The binder covered a largely helical surface of the SCP2 sterol-binding domain-containing protein from Archaeoglobus, where hydrophobic side chains lay between charged residues, loops and a short stretch of strand.

Target sequence: MQVEYSRDELGFATILGKILEEKLRDGKKEEIARRINGSVTVECRDLKMSATITFKGDRVVVENGSGGKYLISADLQTLNGLTFGKIGLLGTVKLVIKGRLKIKGMTFAMKFRKLLG

Starting minibinder, 65 residues: DIEKVVKALKILFSFFRFYYFNGGDGGFSKSDIRFIKRFAKDLADYLKRNYSPEEIKEIFKLAEQ

Backbone model:
């Protein structure tokens, strides 16, 4: 699956794009990505960076900035736990309750979590 | 842009810390390990292209704060 992202080697979109590119080499994750509809802004609170991931069906586009239909917002430590599959479903719920993780679009977020983890 | 570089390096440091505290190779997928190694290499290459050794030392110092 094609992952299109900014040529800015240090932008948040570049980093997220590279992560997704590696994850989507897995055919199971590629199939999950083909079924996702919409866009999500990933916001790293402590580094004050954000990027928006748009699922187009046949490709994924990652761009710096906000404005996605859905939102996943947390500090870097929490985002790493989600990205590397170290926070399960119950852990995710606990982080939302504590205010450490903000999610707009829970159904989308659950699909997106399977893609990462 | 020093601020962007420092942020990228902070992200890389966070990957290394997370990797070591979560079981290293045994706790991570091959895909995740490949990504971390590739990101480290790409960032190191970027630093060598764009900064002097002295500037790189300062950038590392800032990223460790």
């Amino acid at each position: 699956m094609q992952v299109e992202y900014s040529r800015d080697e240090l932008g948040f979109a570049t980093i997220l794009g590279k992560i997704l590119e590696e994850k989507l080499r897995d055919g199971k994750k590629e199939e999950i990505a083909r079924r996702i509809n919409g866009s999500v802004t990933v916001e790293c609170r402590d580094l004050k960076m954000s990027a928006t991931i748009t699922f187009k069906g046949d490709r994924v586009v990652v761009e710096n900035g906000s404005g996605g239909k859905y939102l996943i917002s947390a500090d870097l430590q929490t985002l790493n736990g989600l990205t590397f599959g170290k926070i399960g479903l119950l852990g995710t719920v606990k982080l939302v309750i504590k205010g450490r993780l903000k999610i707009k679009g829970m159904t989308f977020a659950m699909k997106f979590r399977k893609l990462l983890g | 842009d020093i601020e962007k570089v420092v942020k990228a390096l902070k992200i890389l440091f966070s990957f290394f810390r997370f990797y070591y505290f979560n079981g290293g190779d045994g706790g991570f997928s091959k895909s995740d390990i490949r990504f971390i190694k590739r990101f480290a290499k790409d960032l190191a290459d970027y630093l060598k292209r764009n900064y002097s050794p002295e500037e790189i030392k300062e950038i590392f110092k800032l990223a460790e704060q």

The binder's first helix ran from target Leu10 and Leu47 past Leu76 to Asn80 and Phe84. Its second helix lay along target Ile15, Lys18, Ile19 and Glu22, and the connecting loop reached target Lys86. All structures and binding outcomes here came from computed models of the complex, not from measurement.

## Variant 1: Phe39Lys

Phe39, in the binder's second helix, rested against target Ile15. With lysine there, predicted binding was far weaker than for the starting design. No reliable pose emerged, probably because a charge suited this hydrophobic spot poorly.

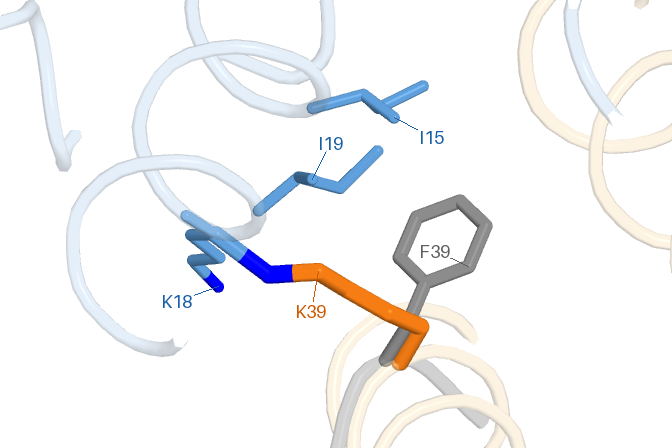
Phe39Lys, with the old side chain in gray, the new one in orange, and target Ile15, Lys18 and Ile19 in blue. Only one of the repeated predictions is pictured each time, with dashes for its possible hydrogen bonds; the description keeps to bonds found in a majority of the models.

## Variant 2: Phe15Lys, Asp32Asn, Arg34Met

Binder Phe15 touched target Asn80 and Phe84, while Asp32 and Arg34 formed salt bridges to target Lys23 and Glu22, respectively. Together the mutations were predicted to be severely damaging. The binder's placement became uncertain; a buried lysine, the removal of the bridging charges, or both could have been responsible.

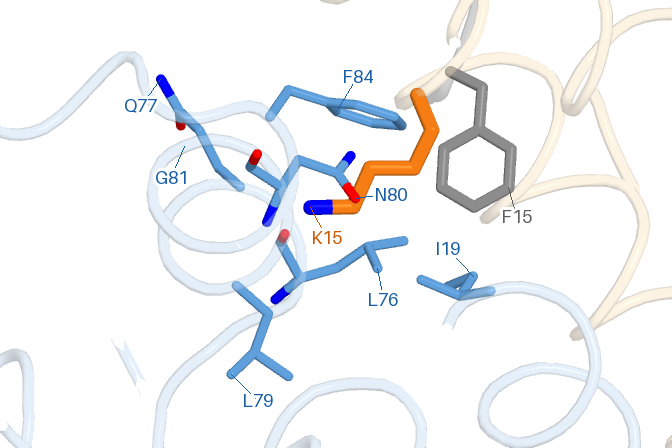
Phe15Lys laid onto the earlier pose, near target Ile19, Leu76, Asn80 and Phe84.

## Variant 3: Ser14Ala

Ser14, in the binder's first helix, sat against target Leu76 and hydrogen-bonded to target Asn80. The alanine variant was much less likely to bind, by the model. It yielded no dependable complex, and since alanine lacks only the hydroxyl, that hydrogen bond was probably important.

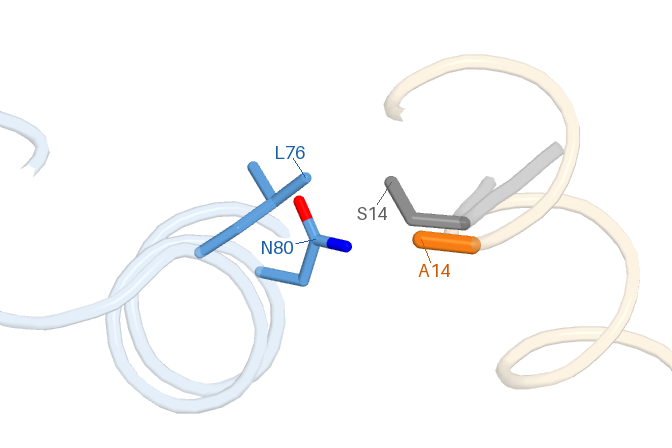
Ser14Ala laid onto the earlier pose, beside target Leu76 and Asn80.

## Variant 4: Phe35Glu

Phe35, in the binder's second helix, covered target Lys18 and Ile19. The modelled interface deteriorated sharply with glutamate, leaving no clear binding arrangement. Any attraction to the target lysine apparently could not replace the ring's hydrophobic packing.

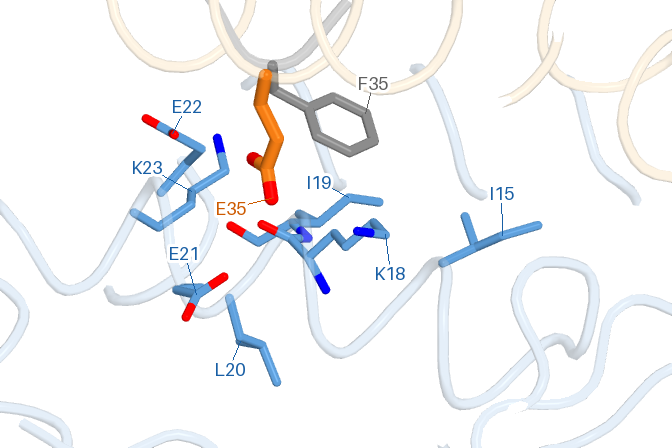
Phe35Glu laid onto the earlier pose, facing target Ile15, Lys18, Ile19 and Glu22.

## Variant 5: Lys7Ser, Ile11Leu, Ser14Gln

Binder Lys7 hydrogen-bonded to the backbone of target Leu47, Ile11 nestled among target Phe12, Leu47 and Leu76, and Ser14 bonded to target Asn80. Predicted binding became far weaker, with no trustworthy pose. Glutamine may have been too long for the serine's site, though its effect was not isolated.

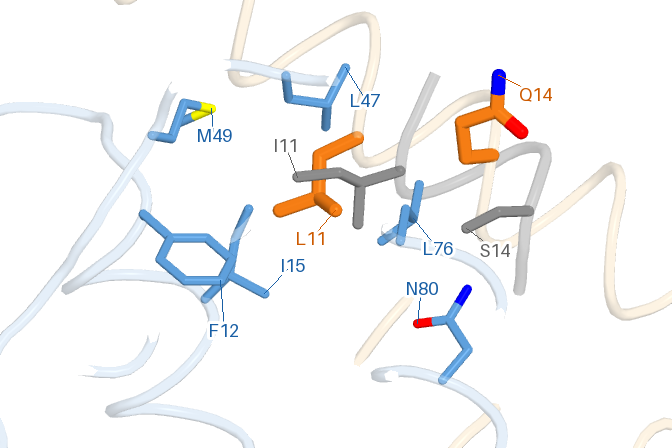
Ile11Leu and Ser14Gln with target Phe12, Leu47, Leu76 and Asn80.

## Variant 6: Lys7Tyr, Phe15Trp, Phe39Trp

Binder Lys7 met target Leu47 and Met49, Phe15 met target Asn80 and Phe84, and Phe39 met target Ile15. The modelled interface deteriorated.

Tyr7 kept target Met49 but lost the backbone hydrogen bond. Trp15 added target Ile15, Ile19 and a hydrogen bond to Asn80, while Trp39 added target Leu10 and Lys18. However, binder Phe18, Gly27 and Phe28 all let go of target Lys86, suggesting that the larger rings shifted how the binder sat.

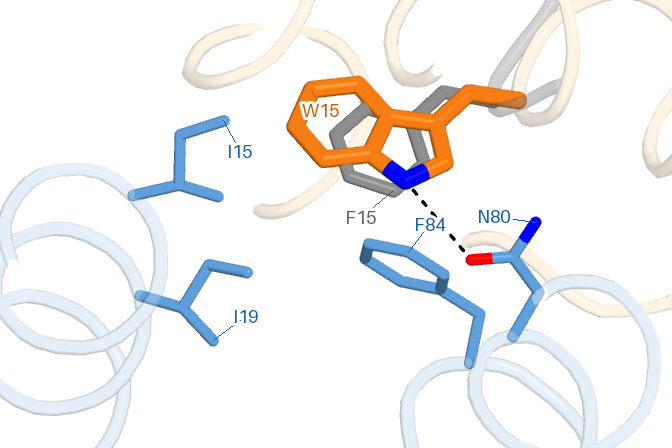
Phe15Trp among target Ile15, Ile19, Asn80 and Phe84.

## Variant 7: Phe15Asp

Aspartate replaced the first-helix ring that lay against target Asn80 and Phe84. This mutation was predicted to be highly damaging. The binder found no convincing position, plausibly because a short, charged side chain would shed water here without restoring the packing.

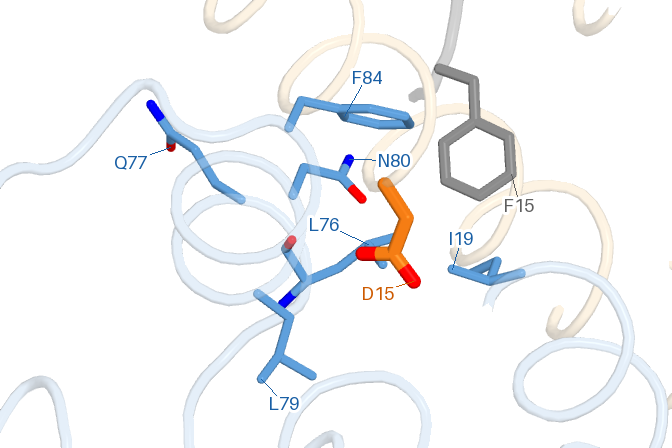
Phe15Asp laid onto the earlier pose, near target Ile19, Leu76, Asn80 and Phe84.

## Variant 8: Lys7Glu, Gly27Leu, Asp32Leu

Binder Lys7 bonded to the backbone of target Leu47, the loop backbone at Gly27 bonded to target Lys86, and Asp32 paired with target Lys23. By the model, binding became far less likely, and the pose was unresolved. Lost polar links or a loop strained without its glycine could each have contributed.

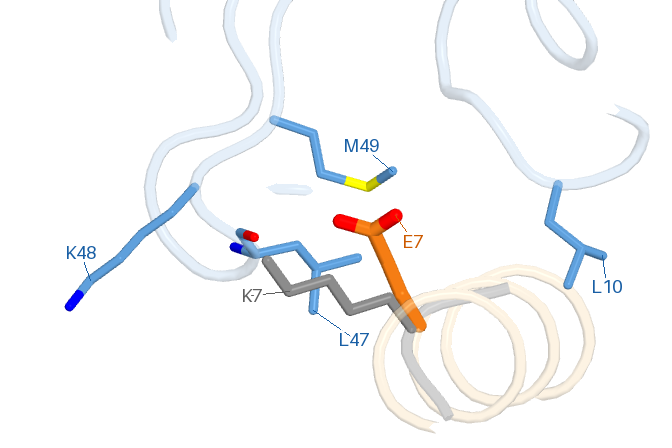
Lys7Glu laid onto the earlier pose, with target Leu10, Leu47, Lys48 and Met49.

## Variant 9: Ala8Leu

Ala8, in the binder's first helix, only grazed target Leu10. Predicted binding was stronger with leucine, and this variant replaced the starting design as the current lead. Leu8 lay against target Leu10, Gly11 and Ile15, probably filling hydrophobic space that alanine had left open. Binder Lys4 also gained a hydrogen bond to the backbone of target Leu10, although some peripheral contacts disappeared.

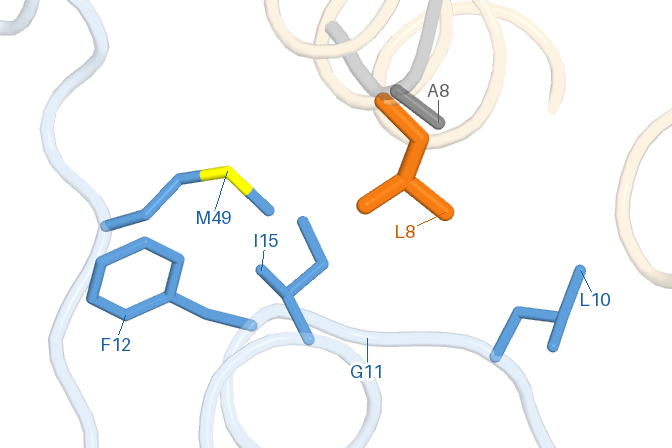
Ala8Leu beside target Leu10, Gly11, Phe12 and Ile15.

## Variant 10: Phe15Leu, Phe18Met, Asp25Asn

Binder Phe15 and Phe18 shared target Asn80 and Phe84, with Phe18 also covering target Gly81 and Gly85; Asp25, in the binder's loop, had no lasting partner. Against the current lead, predicted binding was weaker. Leu15 retained only target Phe84, and Met18 lost both glycines. A flat ring may cover that exposed backbone better, but the mutations' effects could not be separated.

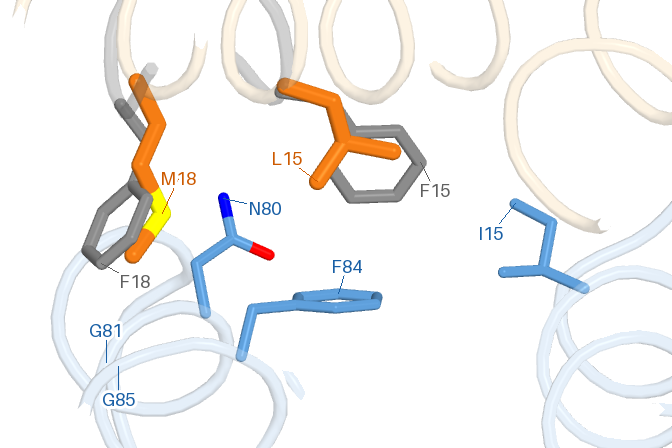
Phe18Met and Phe15Leu with target Asn80, Gly81, Phe84 and Gly85.

## Variant 11: Leu8Tyr, Asp32Phe, Ile36Glu

Binder Leu8 touched target Leu10, Gly11 and Ile15, Asp32 paired with target Lys23, and both Asp32 and Ile36 bordered target Phe84. The modelled interface deteriorated greatly, and no credible pose remained. Crowding by tyrosine, the missing salt bridge and a charge replacing isoleucine were all possible causes.

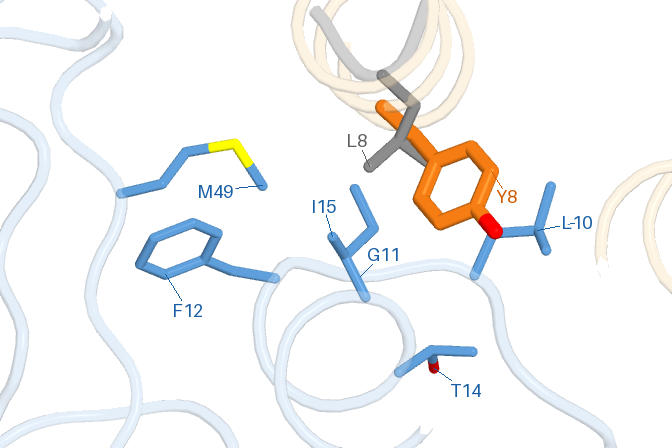
Leu8Tyr near target Leu10, Gly11, Thr14 and Ile15.

## Variant 12: Phe28Ser

Phe28, in the binder's loop, leaned on target Phe84. Serine was predicted to be damaging. It made no persistent target contact, although binder Phe15 picked up target Ile15. The loop may need hydrophobic bulk here to hold its shape.

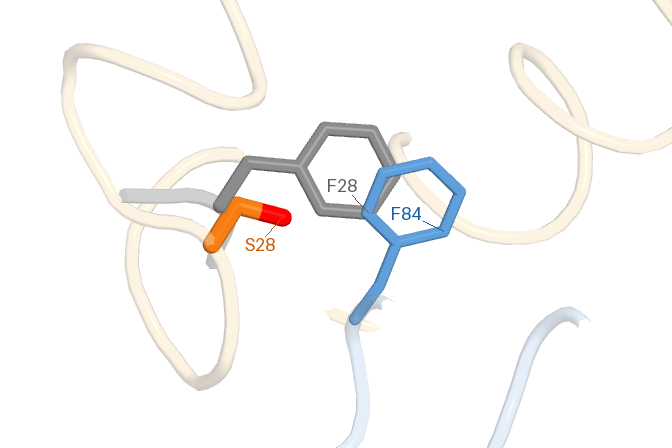
Phe28Ser and target Phe84.

## Variant 13: Tyr46Ile

Tyr46, late in the binder's second helix, touched target Leu10. The isoleucine variant was less likely to bind, by the model. Ile46 still reached that leucine, while binder Asp42 lost its packing against target Lys18 and binder Lys10 regained target Leu47. These contacts did not clearly explain the result.

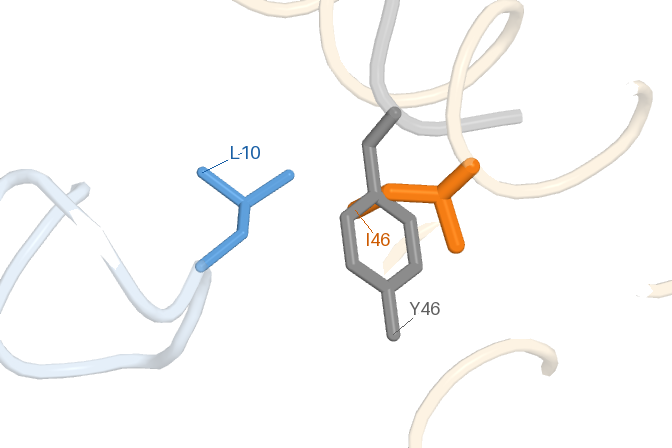
Tyr46Ile and target Leu10.

## Variant 14: Phe15Ile, Asp25Glu, Lys61Arg

Binder Phe15 contacted target Asn80 and Phe84, whereas Asp25 in the loop and Lys61 in the third helix had no stable target partners. The combination was predicted to be advantageous and became the current lead.

Binder Ile15 touched only target Phe84. Binder Phe28 recovered target Lys86, and Arg38 lost its salt bridge to target Glu22. The branched side chain may have seated the helix better, but leucine had made the same contact in variant 10, and no single mutation could be credited.

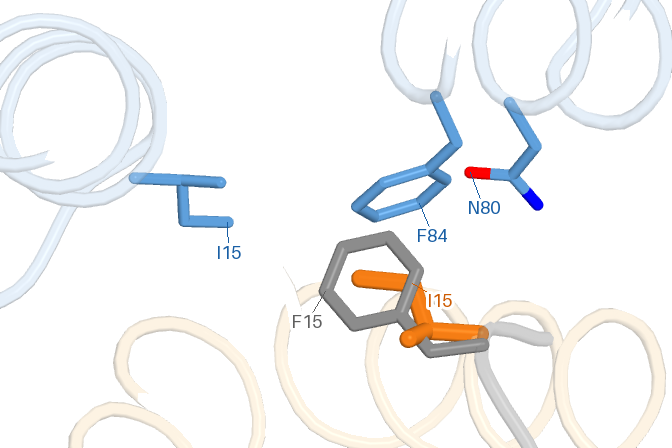
Binder Phe15Ile with target Ile15, Asn80 and Phe84.

## Variant 15: Phe18Leu

Phe18, in the binder's first helix, spanned target Asn80, Gly81, Phe84 and Lys86. With leucine, predicted binding was weaker. Leu18 kept all of these except Gly81, and binder Asn22 newly reached target Lys86. As in variant 10, the broad ring seemed the better cover for this surface.

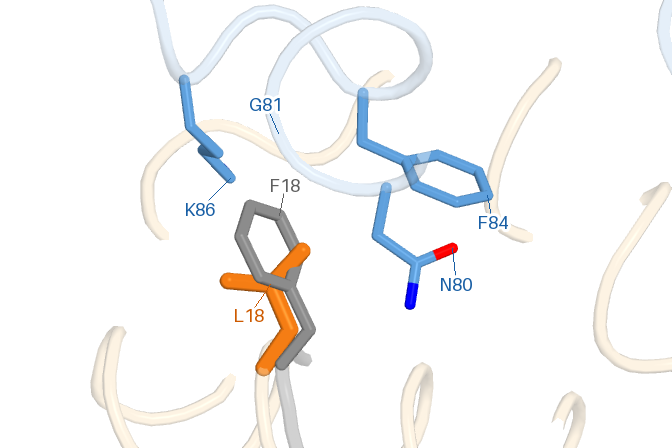
Phe18Leu over target Asn80, Gly81, Phe84 and Lys86.

## Variant 16: Arg38Ser

Arg38, in the binder's second helix, by now merely brushed target Lys18. The modelled interface improved with serine, and the mutation was carried into the current lead. Ser38 hydrogen-bonded to target Lys18, probably turning repulsion between positive charges into a favorable contact.

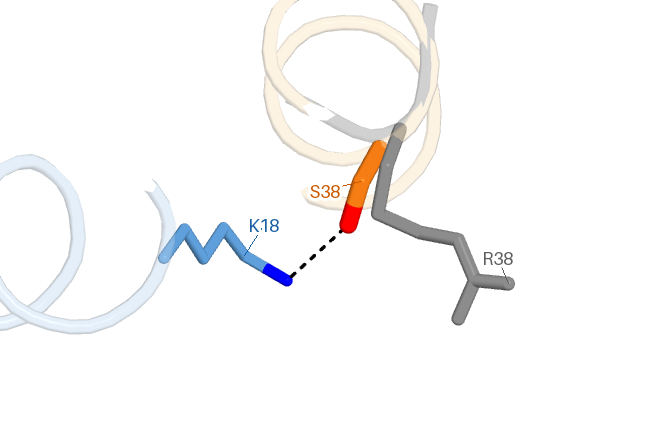
Arg38Ser and target Lys18.

## Variant 17: Phe28Met

Binder Phe28 lay against target Phe84 and Lys86. Methionine was predicted to be tolerated, with binding about unchanged, and the current lead was kept. Met28 had no regular target contact, and binder Phe18 and Gly27 lost target Lys86. New contacts from binder Phe18 to target Gly85 and binder Tyr19 to target Phe84 may have compensated. Set beside the serine variant, this suggested that hydrophobic bulk mattered more here than direct contact.

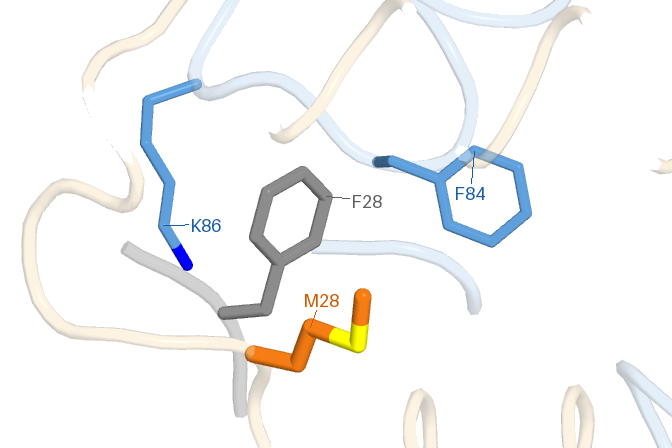
Phe28Met with target Phe84 and Lys86.

## The resulting design

Variant 16 was the best overall, carrying Ala8Leu, Phe15Ile, Asp25Glu, Arg38Ser and Lys61Arg. Its modelled pose was well defined, and its predicted binding was far stronger than that of the starting design.

Final sequence: DIEKVVKLLKILFSIFRFYYFNGGEGGFSKSDIRFIKSFAKDLADYLKRNYSPEEIKEIFRLAEQ

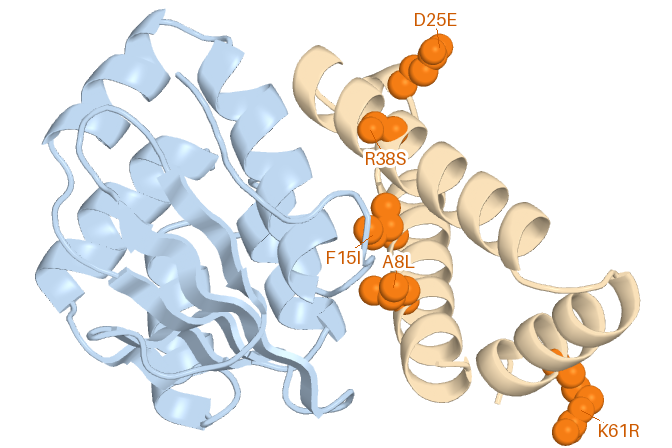
The whole final complex, with the target pale blue, the binder pale orange and the side chains that differ from the start as orange spheres.

## What this target wants from a binder

The predictions favored a hydrophobic stripe along the binder's first helix: leucine at 8 against target Leu10 and Ile15, isoleucine at 11 among target Phe12, Leu47 and Leu76, a nonpolar residue such as isoleucine at 15, and phenylalanine at 18 over target Gly81 and Phe84. Binder Phe35 and Phe39 extended this face across target Ile15 and Ile19, supported by tyrosine at 46 and a bulky hydrophobic residue at loop position 28.

Among polar contacts, the models favored serine at 14 for target Asn80 and at 38 for target Lys18. The best design also kept the links from binder Lys7, Gly27, Asp32 and Arg34, though none was tested alone. The predictions argued against charges at binder positions 15, 35 and 39, removing the hydroxyl at 14, shrinking 18, serine at 28, and arginine beside target Lys18. Several larger aromatics introduced together added local contacts yet weakened predicted binding.